# Designing a nanobody against Atl1

The target is the alkylated DNA nucleotide flippase Atl1 from Frigoribacterium sp. CG_9.8: MLAVVEAIPPGRVVTYGDVAAAVGSHAARAVGQTLAHYGSELPWWRVIRASGHPAVDHESQALEQFRAESTPLIRSASGVFRVDLPAARWFP

The starting nanobody is: EVQLQASGGGLVQAGGSLRLSCAASGSIDDDYIMAWYRQSPGKERELVAKSTAYRTDYADSVKGRFTISNDAAKNTVDLQMNSLKPEDTAVYYCNALDLERGWWGRSGADVWGQGTQVTVSS

Co-folded model of the target and the binder:
Amino acid sequence: MLAVVEAIPPGRVVTYGDVAAAVGSHAARAVGQTLAHYGSELPWWRVIRASGHPAVDHESQALEQFRAESTPLIRSASGVFRVDLPAARWFP
Amino acid sequence: EVQLQASGGGLVQAGGSLRLSCAASGSIDDDYIMAWYRQSPGKERELVAKSTAYRTDYADSVKGRFTISNDAAKNTVDLQMNSLKPEDTAVYYCNALDLERGWWGRSGADVWGQGTQVTVSS
């Protein structure tokens, strides 16, 4: 479970669905407990929604990391950012 | 926040077929695990089938007879039930697991629909 997340390269992302597929659907609830126990040790910003949005309530922290790693982003007309998923998506 | 509504239950003879549908009130994407569960009186709710973007899984008791599928046009997750047996009699529930909410340990990760009764007569 954790190894997939730790392996995501800087500037690349996966979706929550990608992580679930890599660890098996039986572990879906356990995937959800991972950050509660190991959050500071994982590159949590590299796991995003399929829409390109980072974790709810963590958008500014994620944006700092995306900028530092040169993660491809899309800017909307309103100025809201999301990850350019086709450009940034990593397949483990 | 997604809401689910299951439909399609009813009375059917053994050997017959029935299609259940689970309509979602919001967009269901690759960040959800969709599932059907069932519960007979006096028994625990059991997993019947589940679907992710990449695979489907079935309980051994229904494998080969039941098929879970997504209908993107209707925004539903359907359960096609063939070769029904009296043992399949139960209340069927659909479920959506929001993987982001689950990942962060937030409430509301599991969403359940109302049950729909399936009764298979011998």

The site spans target helices bearing Tyr16, Ser25 and Arg29, and loops bearing Leu35, Arg49 and Arg89. The binder's CDR1 loop meets target Arg49, CDR2 lies near Ser25, and CDR3 settles around Tyr16. Numbering is sequential along each chain rather than by an antibody scheme.

All structures and effects here are computer predictions, and real binding may differ. Each variant is compared with the parent sequence, the best design so far.

## Y54R/D110G

What happens with Y54R in CDR2 and D110G in CDR3? The predicted effect is strongly negative. Binder Tyr54 hydrogen-bonds to target Asp18 and Arg89, while binder Asp110 forms a salt bridge with target Arg29. The variant has no reliable placement, perhaps because the new arginine repels Arg89, and it is dropped.

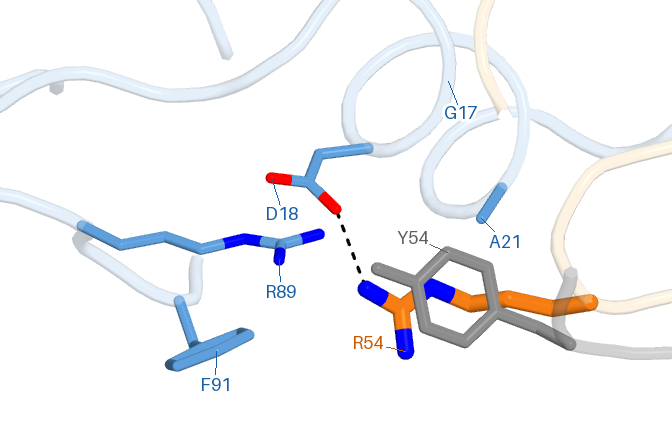
Y54R, with the old side chain gray, the new one orange, and target residues including Asp18, Ala21 and Arg89 blue. Dashes in these pictures mark polar contacts in a single prediction; the text goes by what most predictions agree on, which may be fewer bonds.

## Y32E/G105E

How does the binder take the glutamates of Y32E/G105E? They are predicted to be very harmful and are discarded. Binder Tyr32 only brushes target Arg49, but binder Gly105 shares a backbone hydrogen bond with target Gly32. A side chain at 105 may crowd that approach, though the variant's pose is too uncertain to tell.

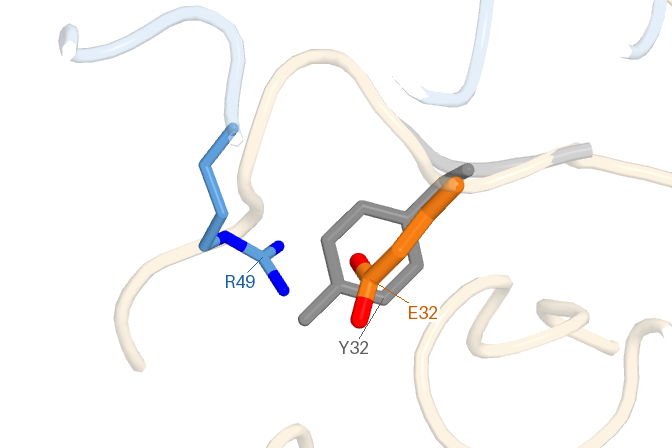
Y32E beside target Arg49, overlaid on the parent's pose.

## W103G/W104I

What if W103G/W104I replaces the neighboring CDR3 tryptophans? Predicted binding diminishes sharply, so both tryptophans stay. Binder Trp103 nestles among target Tyr16, Val19, Val31 and Leu35. Binder Trp104 hydrogen-bonds to target Tyr16 and rests against Leu35 and Trp44. No dependable pose remains, plausibly because glycine leaves a hydrophobic pocket empty.

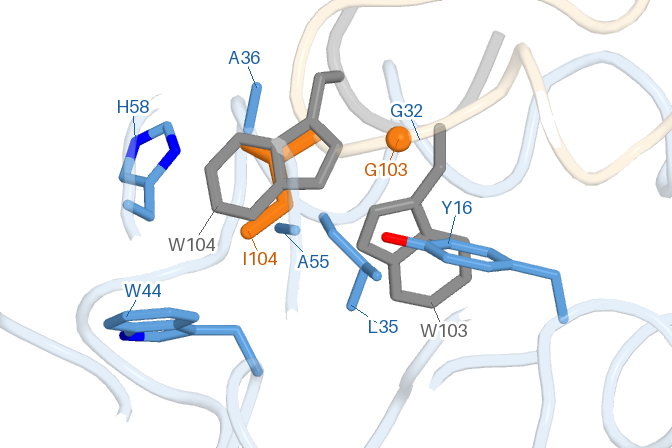
W103G/W104I among target Tyr16, Leu35 and Trp44.

## Y54V/W104M

Can the aliphatic side chains of Y54V/W104M stand in for aromatic ones? The predicted effect is negative and large, and the parent sequence stands. Valine cannot offer binder Tyr54's hydrogen bonds to target Asp18 and Arg89, and methionine lacks binder Trp104's donor for target Tyr16. Either loss could explain why the variant finds no convincing fit.

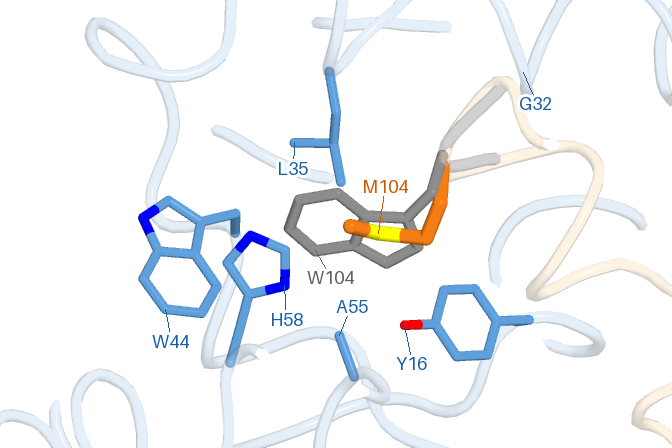
W104M near target Tyr16, Leu35, Trp44 and His58.

## W103R/W104I

How do arginine and isoleucine fare in W103R/W104I? The pair is predicted to diminish binding greatly and is set aside. The new contacts are uncertain, but arginine would bring a charge among the target valines surrounding binder Trp103. Isoleucine also gives up the side-chain hydrogen bond to target Tyr16.

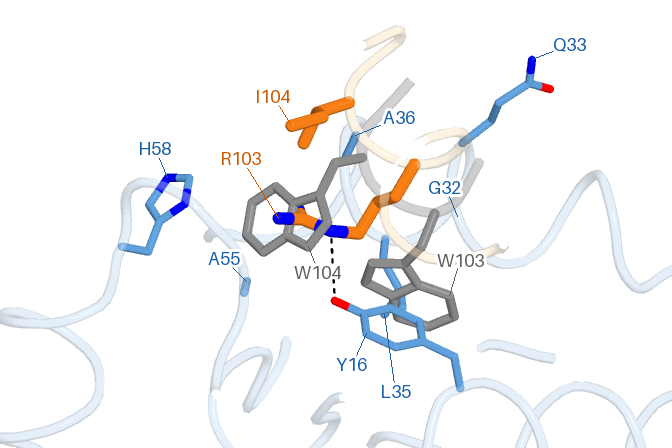
W103R/W104I with target Tyr16, Gln33, Leu35 and His58.

## Y32R/D57K

What does the added positive charge of Y32R/D57K do? It is predicted to be highly harmful, and neither swap is kept. Binder Tyr32 sits at the edge of target Arg49, and binder Asp57 in CDR2 hydrogen-bonds to target Ser25. With no trustworthy pose for the variant, repulsion from this arginine-bearing surface is only a possible cause.

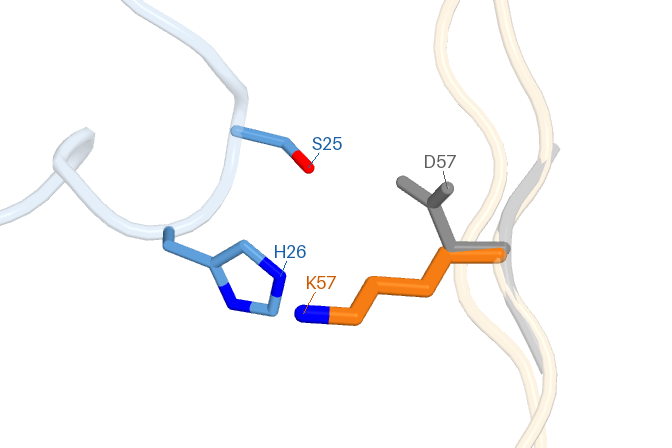
D57K by target Ser25 and His26, overlaid on the parent's pose.

## W103F/D110N

What about a smaller ring and an amide, W103F/D110N? These swaps are predicted to be harmless but bring no gain, so the parent sequence stays. Binder Phe103 still lies against target Tyr16, Val31 and Leu35, and adds a backbone hydrogen bond with target Gly32. Binder Asn110 merely grazes target Arg29, and binder Asp57 loses its bond to target Ser25. Another aromatic ring apparently serves at 103, and the salt bridge at 110 looks dispensable here.

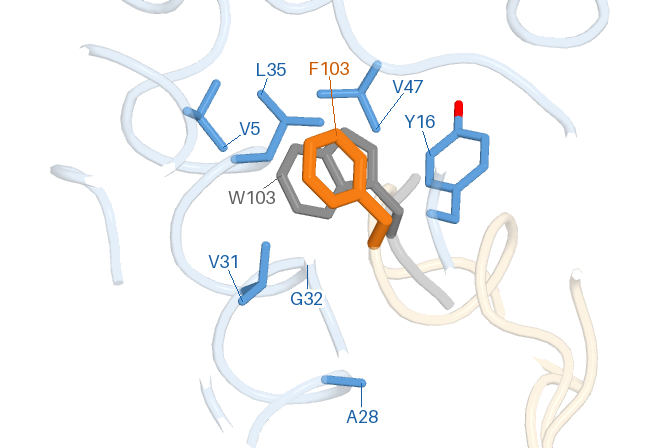
W103F among target Val5, Tyr16, Val31, Leu35 and Val47.

## W104F/G105R

Where does W104F/G105R lead? The predicted effect is negative, and the variant is passed over. Phenylalanine cannot reproduce binder Trp104's hydrogen bond to target Tyr16, and arginine may disturb binder Gly105's backbone contact with target Gly32. The pose is too doubtful to separate these explanations.

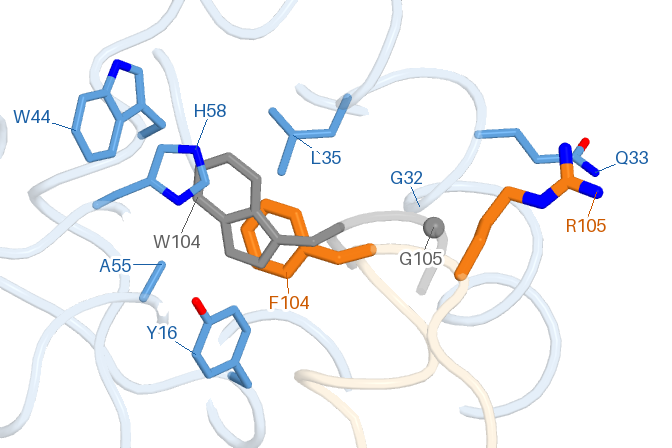
W104F/G105R near target Tyr16, Gly32, Leu35 and Trp44.

## D30E/W104N

What follows from D30E in CDR1 with W104N in CDR3? The pair is predicted to boost binding and becomes the parent sequence. Binder Asp30 hardly reaches the target, whereas the longer Glu30 hydrogen-bonds to target Thr15 and forms a salt bridge with Arg89, despite the like charge of target Asp18 nearby. Binder Asn104 surrenders tryptophan's packing but hydrogen-bonds to target Tyr16 and Tyr38. Either swap, or both, may supply the gain.

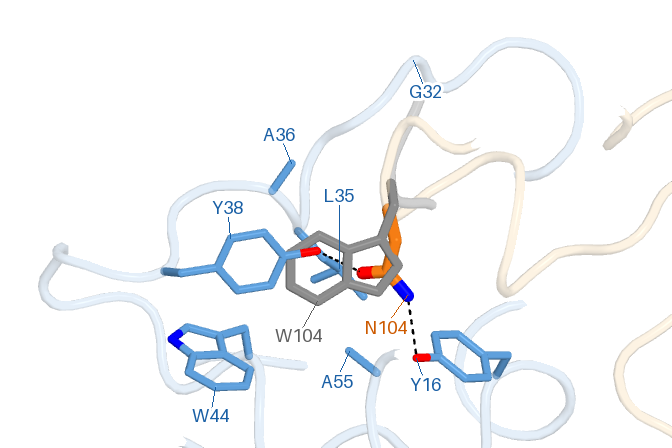
W104N with target Tyr16, Leu35, Tyr38 and Trp44.

## D29I/D98A

What if D29I/D98A trades aspartates for nonpolar residues? The expected effect is severely negative, so the aspartates remain. Binder Asp29 in CDR1 and Asp98 in CDR3 both form salt bridges with target Arg49. The variant cannot be placed reliably, which suggests that acidic partners for this arginine matter.

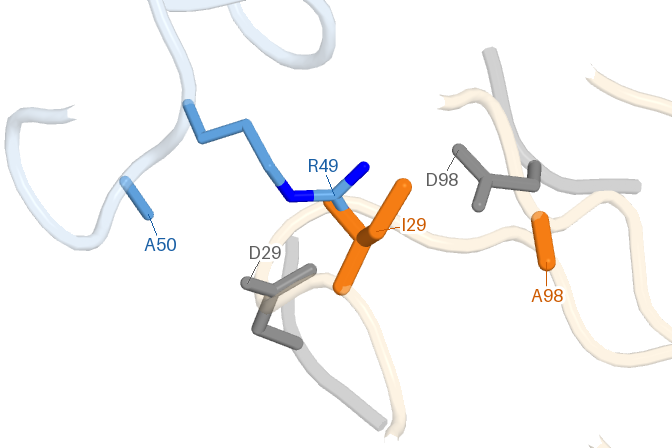
D29I/D98A by target Arg49 and Ala50, overlaid on the parent's pose.

## E100L/D110Y

How does CDR3 respond to E100L/D110Y? Modelled binding diminishes steeply, and the swaps are rejected. Binder Glu100 lies against target Tyr16 and pairs with Arg49, while binder Asp110 pairs with target Arg29. Both charges go, and no credible pose emerges. Since asparagine is tolerated at 110, the loss of Glu100 or the bulk of tyrosine seems the likelier cause.

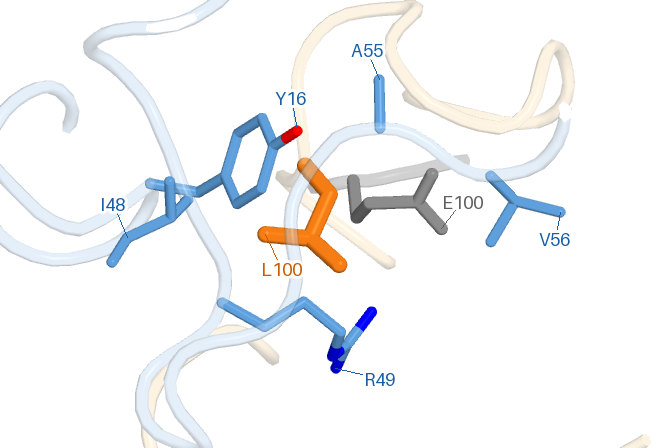
E100L near target Tyr16, Arg49 and Val56, overlaid on the parent's pose.

## G102E/N104R

What comes of the opposite charges in G102E/N104R? The predicted effect is positive, making this the new parent sequence. Binder Arg104 keeps asparagine's hydrogen bond to target Tyr16 and lies along target Tyr16, Leu35, Tyr38 and Ala55. It also hydrogen-bonds to the target backbone at Leu35, Trp44 and Val47, as suits a long side chain tipped with donors. Binder Glu102, like the glycine before it, only skims the target. The contacts point toward Arg104, but no variant isolates it.

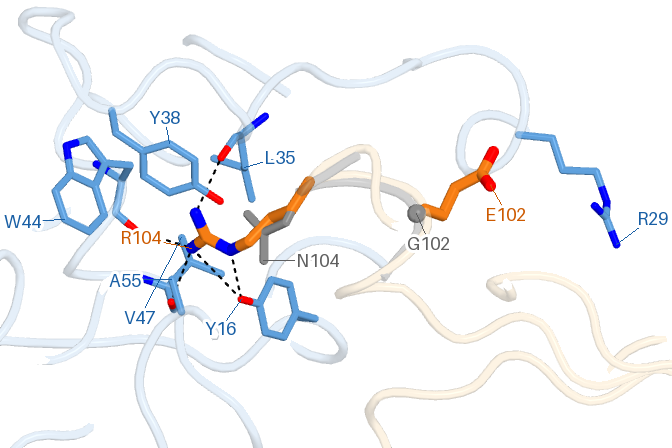
G102E/N104R with target Tyr16, Arg29, Leu35, Tyr38, Trp44 and Val47.

## R101A/R106L

What happens when R101A/R106L removes arginines from CDR3? Predicted binding is essentially unchanged, and the parent sequence is retained. Both binder arginines sit near the like charge of target Arg49. Binder Ala101 makes no lasting contact, while Leu106 preserves the packing against target Val56. Binder Glu100 gains a hydrogen bond to target Tyr16, but binder Arg104 slips off target Tyr38, so gains and losses may cancel.

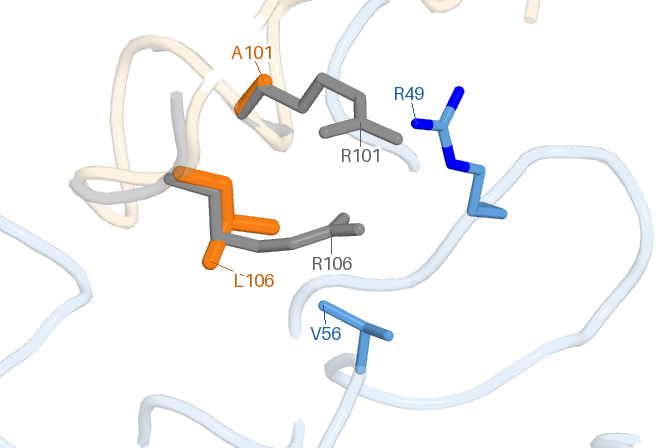
R101A/R106L beside target Arg49 and Val56.

## L99T/G105P

How do threonine and proline do in L99T/G105P? They are predicted to be very harmful and go no further. Binder Leu99 leans on target Tyr16, and binder Gly105 now only brushes target Gln33 and Ala36. Threonine offers less nonpolar surface and proline restricts the backbone, so either might account for the lack of a clear pose.

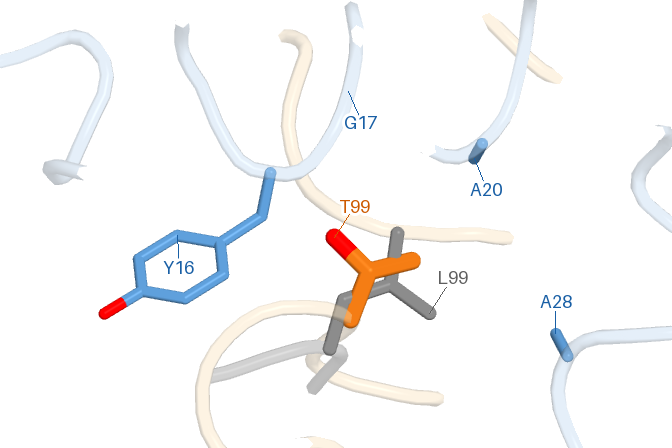
L99T near target Tyr16, Ala20 and Ala28, overlaid on the parent's pose.

## L99N/E102Y

And the combination L99N/E102Y? Its predicted effect is strongly negative, leaving the parent sequence in place. Asparagine puts a polar group where binder Leu99 meets target Tyr16. Tyrosine adds bulk where binder Glu102 lightly touches target Arg29 and Gly32. Lost packing or crowding is plausible, but the variant's position is unresolved.

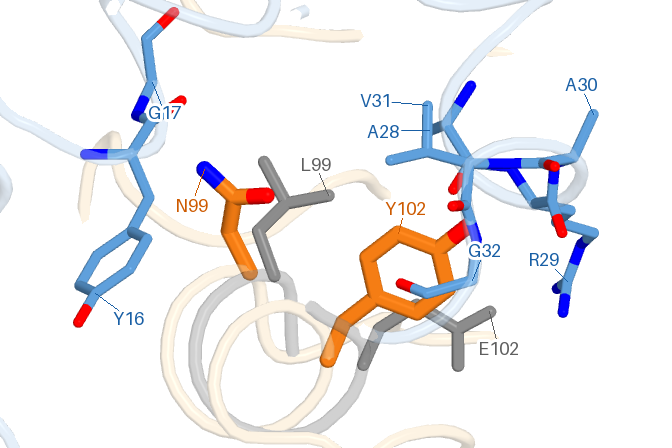
L99N/E102Y with target Tyr16, Arg29 and Gly32, overlaid on the parent's pose.

## D29M/E30Q

What does a less acidic CDR1, D29M/E30Q, bring? It is predicted to diminish binding greatly and is not adopted. Binder Asp29 by now only grazes target Ala50, and Met29 finds no stable partner. Binder Gln30 trades the salt bridge with target Arg89 for a hydrogen bond and loses target Thr15, though it bonds to the backbone of target Gly17. Binder Asp31 gains a salt bridge with target Arg49 but loses its bonds to the target backbone at Tyr16 and Gly17. Reduced charge attraction and this rearrangement may both contribute.

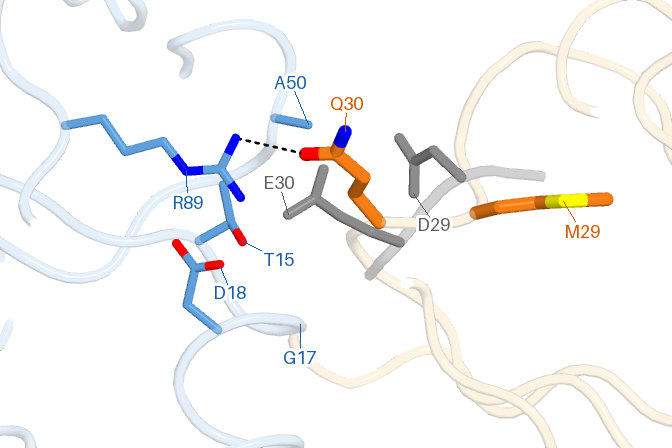
D29M/E30Q among target Thr15, Gly17, Ala50 and Arg89.

## E30N/W103S

What is the effect of smaller polar residues in E30N/W103S? The pair is predicted to be highly harmful and is dropped. Asparagine lacks the charge that binder Glu30 presents to target Arg89. Serine probably cannot fill binder Trp103's space among target Tyr16, Val19, Val31 and Leu35, and no reliable complex results.

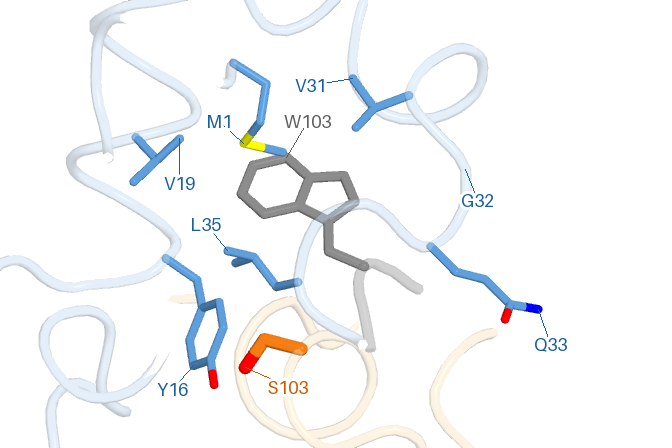
W103S among target Tyr16, Val19, Val31 and Leu35, overlaid on the parent's pose.

## The resulting design

The best design carries D30E/G102E/W104R and is predicted to bind far better than the start: EVQLQASGGGLVQAGGSLRLSCAASGSIDEDYIMAWYRQSPGKERELVAKSTAYRTDYADSVKGRFTISNDAAKNTVDLQMNSLKPEDTAVYYCNALDLEREWRGRSGADVWGQGTQVTVSS

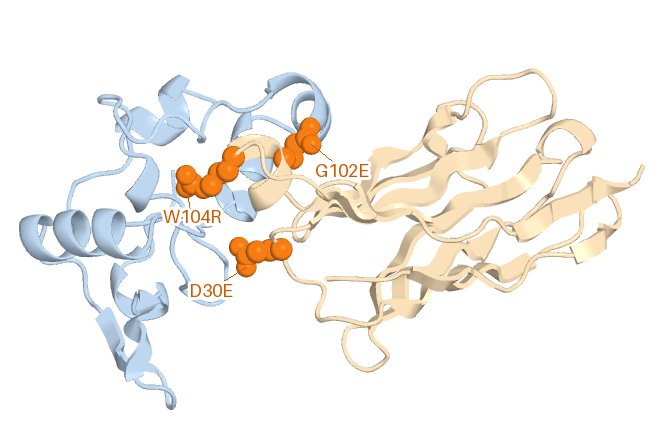
The final complex, with the target pale blue, the binder pale orange and side chains that differ from the start as orange spheres.

The predictions favor an aromatic residue at binder position 103, tryptophan or phenylalanine, against target Tyr16, Val31 and Leu35. At 104 they favor a side chain that hydrogen-bonds to target Tyr16, with arginine also reaching the target backbone. Around this core they favor acids facing target arginines: binder Glu30 toward Arg89, and binder Asp98 and Glu100 toward Arg49. Binder Tyr54 and Leu99 look worth keeping, while 101, 106 and 110 allow some change.

Because the swaps come in pairs, blame for any single one is tentative. Still, the predictions argue against small or charged residues at 103, purely nonpolar ones at 104, polar ones at 99, replacing binder Gly105, and stripping the acids that face target Arg49 and Arg89.